# Substitutions in a minibinder against a hemerythrin domain-containing protein

The target was a hemerythrin domain-containing protein from an unclassified Ammoniphilus.

Target sequence: MGKREGTMNITDSFALFLEQHEQIKATAKEAQLALERIKSTGNVEGYQEVLDKLVKLKAELMEHSRQEEEVIVPLVEKMYHSPEMAHYVEDEHVQMEEDLLAIKKQLRMHISEEREQLDEEVFVKTKRFLTQTVTHIFEEESGLFPMLRGYLLQMEK

Starting binder sequence: MDKEFKKFLEDFIDKLPDIAIDAEEEEALVDLKELLRAVVKGDSVSKKDLKKIEKKLEEKYDDEVVQKLIKEIFKFLLILIDFSEEFFNN

Predicted starting complex, target first:
Amino acid sequence: MGKREGTMNITDSFALFLEQHEQIKATAKEAQLALERIKSTGNVEGYQEVLDKLVKLKAELMEHSRQEEEVIVPLVEKMYHSPEMAHYVEDEHVQMEEDLLAIKKQLRMHISEEREQLDEEVFVKTKRFLTQTVTHIFEEESGLFPMLRGYLLQMEK
Amino acid sequence: MDKEFKKFLEDFIDKLPDIAIDAEEEEALVDLKELLRAVVKGDSVSKKDLKKIEKKLEEKYDDEVVQKLIKEIFKFLLILIDFSEEFFNN
């Protein structure tokens, strides 16, 4: 009776994470398009659009990362005799948070200073962050999650 | 190398170009895919061969974003391979 409600099994958790990944990738794509418009047209109106998308992306990433670490890290530690994969996931999340904070700060400065052109350093840092976000999701979906699902299936046998 | 892990690794490698967000990243990831496929065909994957591929691609592509992408993929790939040695080989 009570065991049916309020408990999310591992299959439901993976489904949730895949859904969150799709939301994150969509927001990252919108940010990438806004970034490219600044670079290609010199249109500074894109600063606010990029910033708005990165604010949304931060919220999506922080909630996803917290939930993912709560489920995934214990499973990885059980599978490995070495914690390297768990550290990799956690370290990637920390690095993404730090990079995002720095980029948002620089974008806010450009907006407050009414700059007309995007700084190349800010463009490169933002593009690198968006690539890392997509790469991180790929590594989870094509590497980590399938390995964890395979491990869990072996445990059921 | 376990046959199921080898197939898994080949599938991972084949999908690498899908993560590119621009043409230069795609070019680098296609190169990476082709070089990695050659290494994975063997019975085992040498970390020394992987480091040679990483260095070759980092020398070929000067773009900072591309270099970071390559380093990130190799860091993760080495962890995946270590996992297979622990999990599939006892």

All structures and effects on binding were computed, not measured.

## Ile19→Ser/Ile79→Arg

Binder Ile19, in helix 1, touched target Thr135 and Phe138, while Ile79, in helix 4, lay against target Met85 and Tyr88. Relative to the starting parent, the candidate was predicted to bind about the same and was not kept. Ser19 retained only Phe138, but Arg79 held both neighbours, perhaps because its aliphatic stem could stand in for isoleucine.

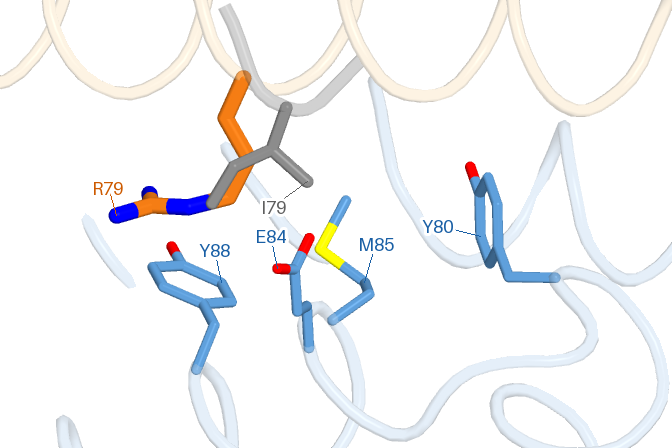
Ile79→Arg, with the old side chain gray, the new one orange, and target Tyr80, Glu84, Met85 and Tyr88 blue. Dashes in these pictures mark polar contacts in a single prediction; the discussion ignores those that don't recur across predictions.

## Phe76→Asn/Glu86→Tyr

In binder helix 4, Phe76 contacted target Met85, Tyr88, Glu139 and Gly143, and Glu86 hydrogen-bonded to target His81. There was reason to expect far weaker binding, so the parent stayed. Asn76 reached only target Glu139 and Ser142, Tyr86 left His81, and the binder shifted. Losing the ring's nonpolar coverage may have hurt, although neither substitution was isolated.

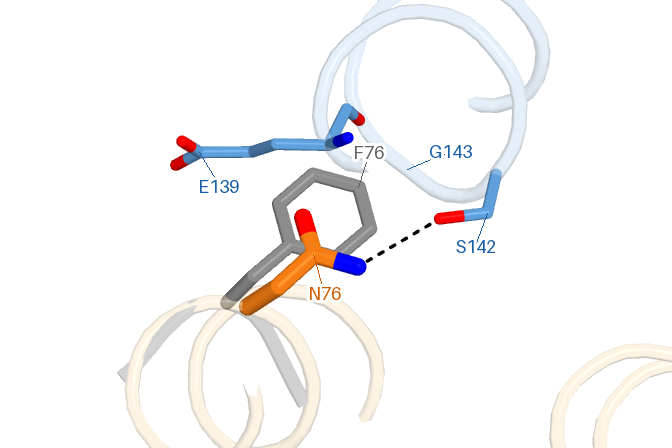
Phe76→Asn near target Glu139, Ser142 and Gly143, with the old binder overlaid on the new pose.

## Phe8→His/Leu69→Lys

Binder Phe8, in helix 1, covered target Ser142, Gly143, Pro146 and Met147; Leu69, in helix 4, touched target Thr131 and Thr135. The pair produced tighter predicted binding, and the candidate became the parent. His8 kept only Pro146, while Lys69 hydrogen-bonded to both threonines. An amine plausibly suited those hydroxyls better than leucine did, though His8 may also have contributed.

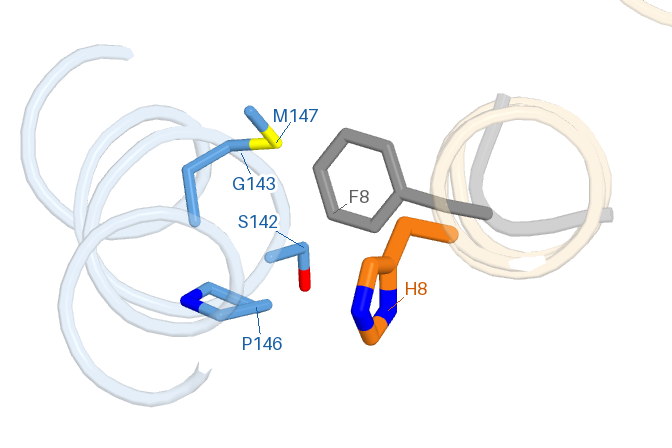
Phe8→His beside target Ser142, Gly143, Pro146 and Met147.

## Ile53→Val/Phe88→Tyr

Binder Ile53, in helix 3, had no consistent target contact, and Phe88, late in helix 4, rested on target Met147. Predicted affinity was essentially neither gained nor lost, and the parent stayed. Val53 remained off the interface and Tyr88 only grazed Met147, suggesting that this peripheral contact mattered little.

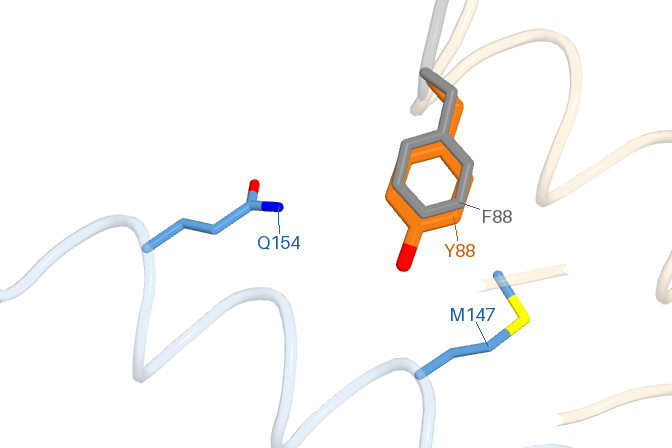
Phe88→Tyr near target Met147 and Gln154.

## Ile79→Arg/Phe83→Met

In binder helix 4, Ile79 touched target Glu84, Met85 and Tyr88, and Phe83 met target Met79, Tyr80, Met85 and Met147. With both substitutions, the complex was predicted to form less readily, and neither was kept. Met83 reached target Leu144 and made a backbone hydrogen bond to Tyr80, but Arg79 retained only Tyr88. Binder Phe76 also lost target Met85, so poorer coverage of that methionine was a possible cause.

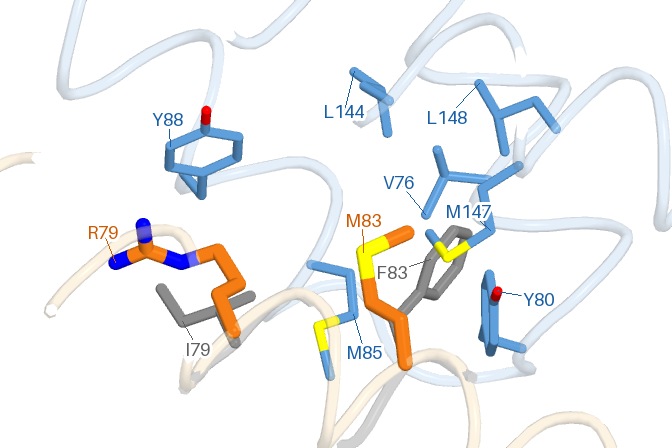
Ile79→Arg/Phe83→Met among target Tyr80, Met85, Tyr88, Leu144 and Met147.

## Ile79→Arg/Phe88→Tyr

Binder Ile79, against target Glu84, Met85 and Tyr88, was replaced together with Phe88, against target Met147. The candidate underperformed the parent in predicted binding and was dropped. Arg79 again held only Tyr88, and Tyr88 of the binder made little contact. Since Phe88→Tyr had been tolerated in this parent, arginine was the likelier cause.

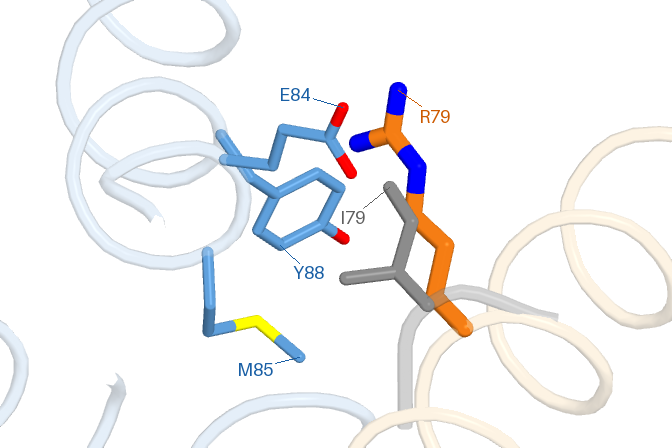
Ile79→Arg beside target Glu84, Met85 and Tyr88.

## Glu72→Lys/Phe83→Met

In binder helix 4, Glu72 touched target Gln132 and lay near target Glu92; Phe83 contacted target Met79, Tyr80, Met85 and Met147. Relative to the parent, the candidate was predicted to bind better, and it became the new parent.

Lys72 formed salt bridges with target Glu92 and Glu139, hydrogen-bonded to target Tyr88, and lay along target Gln132, Thr135 and His136. Met83 kept the ring's neighbours and added target Val76 and Leu144. Charge reversal probably turned repulsion into attraction, while flexible methionine may have fitted the hydrophobic patch better. Their separate contributions were unresolved.

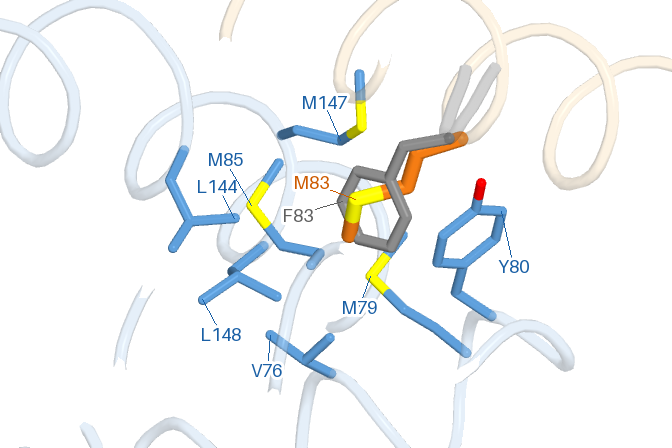
Phe83→Met among target Val76, Met79, Tyr80, Met85, Leu144 and Met147.

## Ile19→Ser/Val30→Glu

Binder Ile19 touched target Val134, Thr135 and Phe138, whereas Val30, in helix 2, had no regular target partner. There was reason to expect much weaker binding, and the parent stayed. Ser19 kept only Phe138, and Glu30 remained off the interface. Ser19 had been tolerated in another background, so glutamate may have disturbed the binder's fold, but the contacts did not establish this.

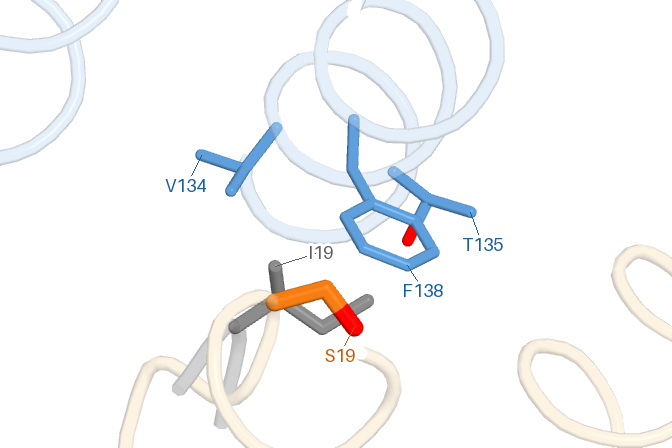
Ile19→Ser beside target Val134, Thr135 and Phe138.

## Phe76→His/Asp82→His

In binder helix 4, Phe76 contacted target Met85, Tyr88, Glu139, Gly143 and Leu144; Asp82 touched target Tyr80 near Glu84. As a result of the pair, much predicted affinity was lost, and the candidate was dropped. His76 kept only Glu139, hydrogen-bonding to its backbone, while His82 touched target Met85. Removing an acid near Glu84 apparently could not offset the lost nonpolar contacts.

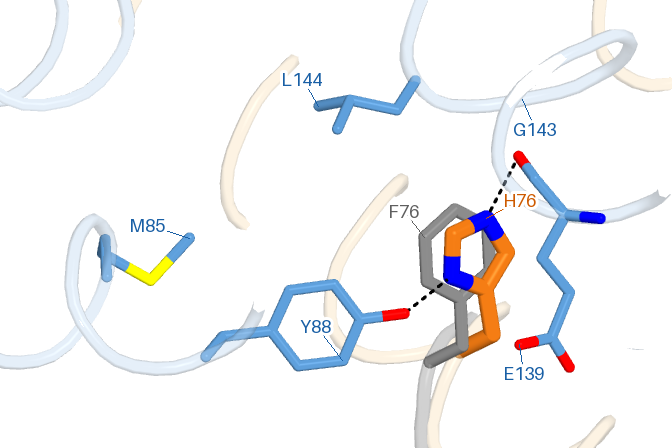
Phe76→His among target Met85, Tyr88, Glu139, Gly143 and Leu144.

## Phe74→Val/Ile79→Arg

Binder Phe74, in helix 4, made no lasting target contact, and Ile79 touched target Glu84, Met85 and Tyr88. With these substitutions, the complex was predicted to form about as readily, and the parent stayed. Val74 gained no contact and Arg79 held only Tyr88. The contacts did not explain why arginine was tolerated here but apparently not in the previous parent.

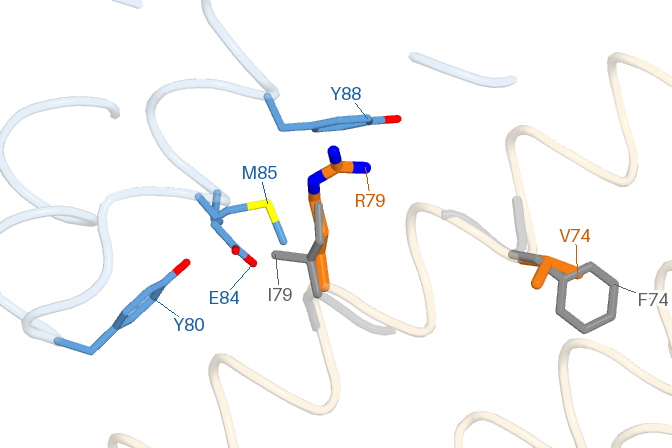
Phe74→Val/Ile79→Arg with target Tyr80, Glu84, Met85 and Tyr88.

## Phe76→His/Phe88→Tyr

Binder Phe76 spanned target Met85, Tyr88, Glu139, Gly143 and Leu144, while Phe88 no longer had a consistent partner. The candidate underperformed the parent in predicted binding and was not kept. His76 again engaged only Glu139, and binder Lys72 lost its hydrogen bond to target Tyr88. The new tyrosine stayed off the interface, pointing to histidine as the probable cause.

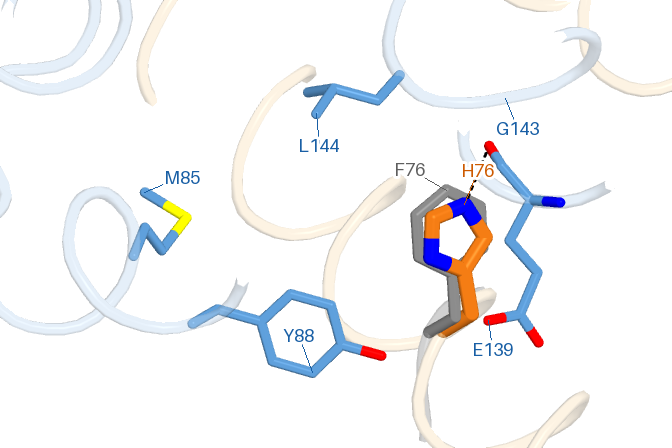
Phe76→His beside target Met85, Tyr88, Glu139, Gly143 and Leu144.

## Lys69→Leu/Phe76→Met

Binder Lys69 hydrogen-bonded to target Thr131 and Thr135, and Phe76 covered the patch around target Met85 and Gly143. Relative to the parent, which was retained, the candidate was predicted to bind far worse. Leu69 touched only Thr131, Met76 met target Phe138 and Glu139, and the binder shifted. Losing the hydrogen bonds and losing the ring could both have contributed.

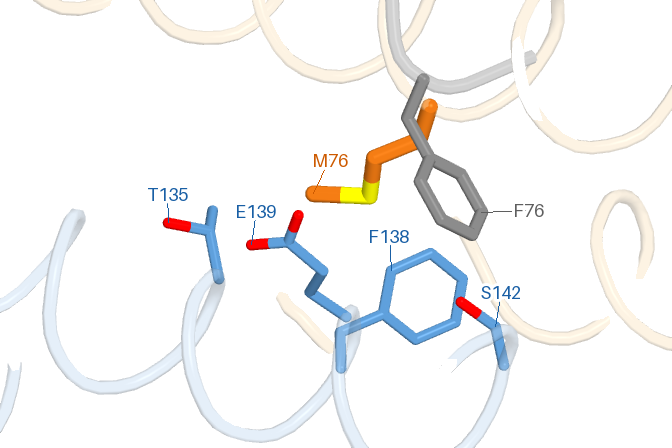
Phe76→Met near target Thr135, Phe138, Glu139 and Ser142, with the old binder overlaid on the new pose.

## Leu16→Phe/Lys72→Arg

Binder Leu16, in helix 1, touched target Phe138, and Lys72 linked target Tyr88, Glu92 and Glu139. There was reason to expect far weaker binding, so the parent stayed. Arg72 kept the Glu92 salt bridge but lost Glu139 and Tyr88. Phe16 still touched Phe138, but binder Ile19 no longer did. The broader guanidinium group may have fitted poorly, or the added ring may have crowded its neighbours.

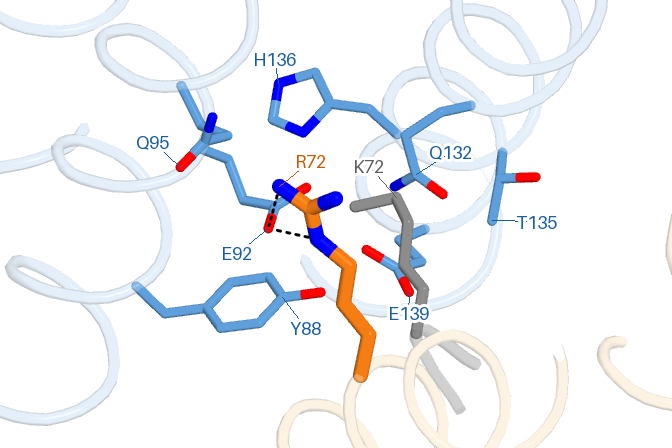
Lys72→Arg among target Tyr88, Glu92, Gln132 and Glu139.

## Leu80→Phe/Phe87→Leu

In binder helix 4, Leu80 touched target Met85, Gly143 and Met147, and Phe87 touched target Met79, Tyr151 and Gln154. The pair produced essentially unaltered predicted binding and was not carried forward. Phe80 kept Gly143 and Met147, and Leu87 kept Met79. Both sites seemed to accept another hydrophobic shape, although opposing effects could have cancelled.

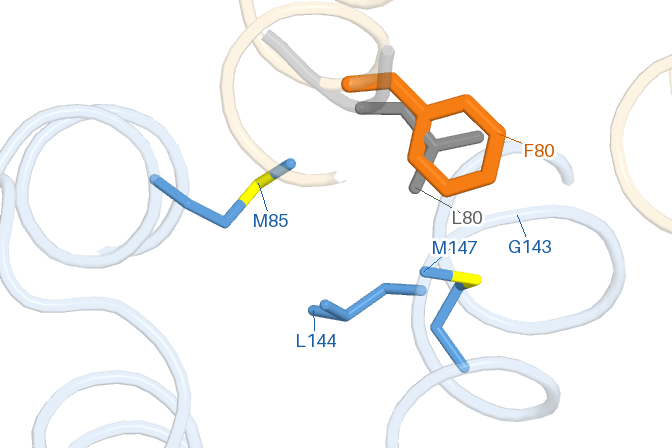
Leu80→Phe beside target Met85, Gly143, Leu144 and Met147.

## Ile73→Tyr/Phe87→Tyr

Binder Ile73, in helix 4, rested on target Thr135, and Phe87 on target Met79, Tyr151 and Gln154. Much predicted affinity was lost, and the parent stayed. Tyr73 added target Glu139 and Tyr87 hydrogen-bonded to Gln154, but binder Lys69 lost its Thr135 hydrogen bond and Phe76 lost target Leu144. Extra bulk at binder position 73 may have displaced these neighbours.

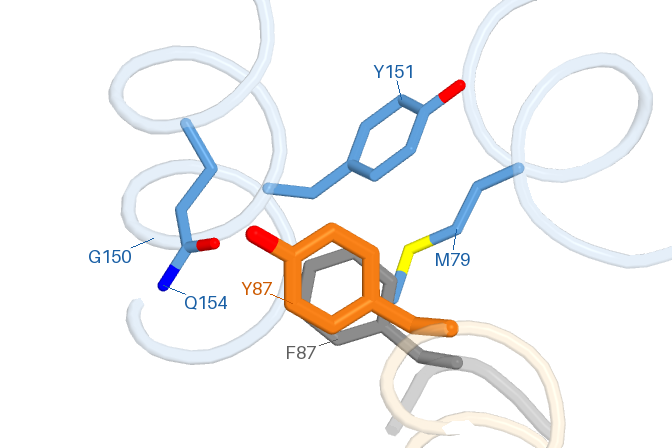
Phe87→Tyr near target Met79, Tyr151 and Gln154.

## Glu86→Asn/Phe87→Ile

Binder Glu86 touched target Tyr80 and hydrogen-bonded to the backbone and side chain of target His81; Phe87 met target Met79, Tyr151 and Gln154. With both replaced, the complex was predicted to form about as readily, and the parent stayed. Asn86 kept the backbone bond and Ile87 touched Tyr80 and Tyr151, suggesting an adaptable edge of the interface.

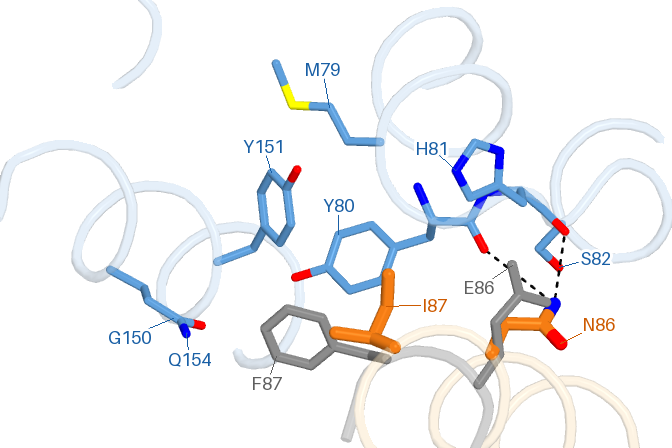
Glu86→Asn/Phe87→Ile near target Met79, Tyr80, His81, Tyr151 and Gln154.

## Ser84→Gly/Glu86→Phe

Binder Ser84, in helix 4, touched target Met147, and Glu86 engaged target Tyr80 and His81. The candidate performed like the parent in predicted binding and was not kept. Gly84 only brushed Met147, while Phe86 lay against Tyr80 and His81 without hydrogen bonds, so those bonds appeared dispensable.

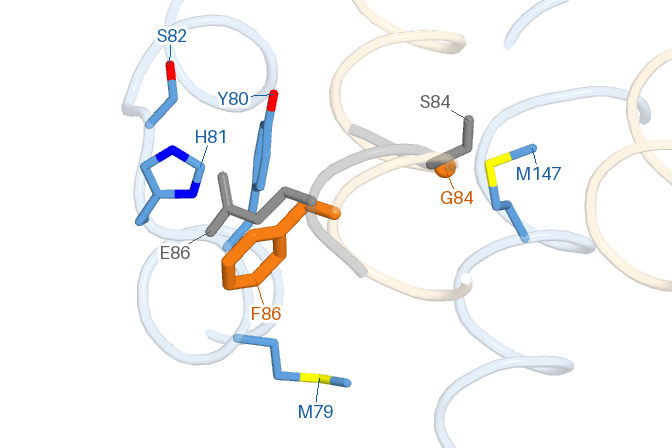
Ser84→Gly/Glu86→Phe near target Tyr80, His81 and Met147.

## Val65→Thr/Lys72→Tyr

Binder Val65, early in helix 4, touched target Arg128, and Lys72 bridged target Glu92 and Glu139. Relative to the parent, the candidate was predicted to bind far worse and was dropped. Thr65 gained a hydrogen bond to Arg128, but Tyr72 touched only target Gln132. Losing the positive charge between the glutamates was the likeliest explanation.

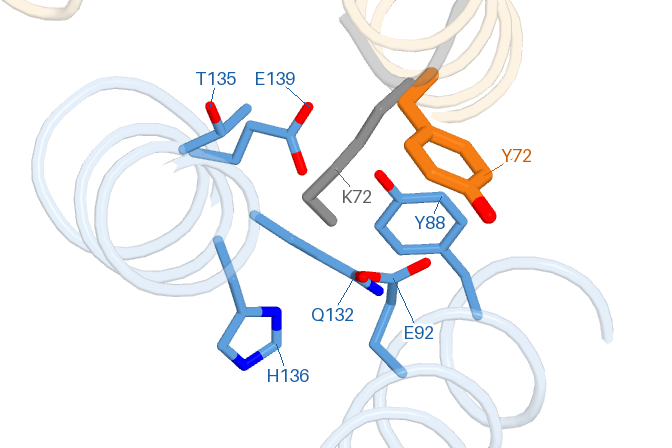
Lys72→Tyr among target Tyr88, Glu92, Gln132 and Glu139.

## The final design and what the predictions favored

The best design carried Phe8→His/Leu69→Lys/Glu72→Lys/Phe83→Met. It was predicted to bind far better than the starting binder, with a confidently modelled interface.

Final binder sequence: MDKEFKKHLEDFIDKLPDIAIDAEEEEALVDLKELLRAVVKGDSVSKKDLKKIEKKLEEKYDDEVVQKKIKKIFKFLLILIDMSEEFFNN

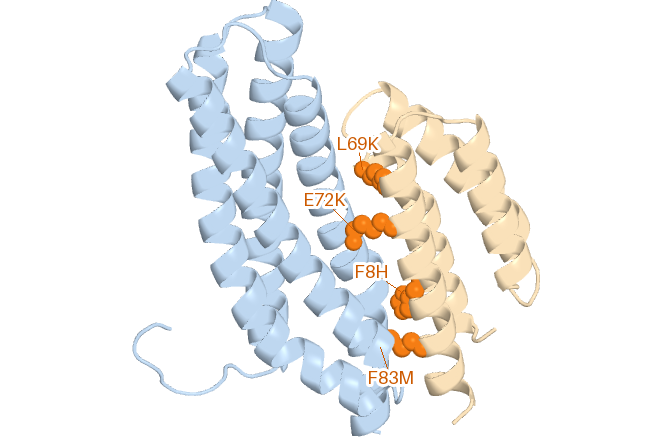
The final complex, with the target pale blue, the binder pale orange and the substituted side chains as orange spheres.

The predictions favored an interface centred on binder helix 4. At its polar end, Lys69 offered hydrogen bonds to target Thr131 and Thr135, and Lys72 supplied positive charge between target Glu92 and Glu139. Further along, they favored a nonpolar aromatic ring at position 76 and hydrophobic side chains at 79, 80 and 83, covering target Met85, Tyr88, Leu144 and Met147. In helix 1, binder Phe12, Leu16 and Ile19 surrounded target Phe138. Because substitutions came in pairs, these preferences were inferences, and His8 and Met83 were never shown to help alone.

The predictions disfavored every candidate that replaced binder Phe76 or either new lysine, even with arginine at 72. Tyrosine at 73 and glutamate at 30 were also suspect, and arginine at 79 was neutral at best. Binder positions 84 and 86–88 tolerated several changes, but extra hydrogen bonds at the edges did not rescue candidates that lost central contacts.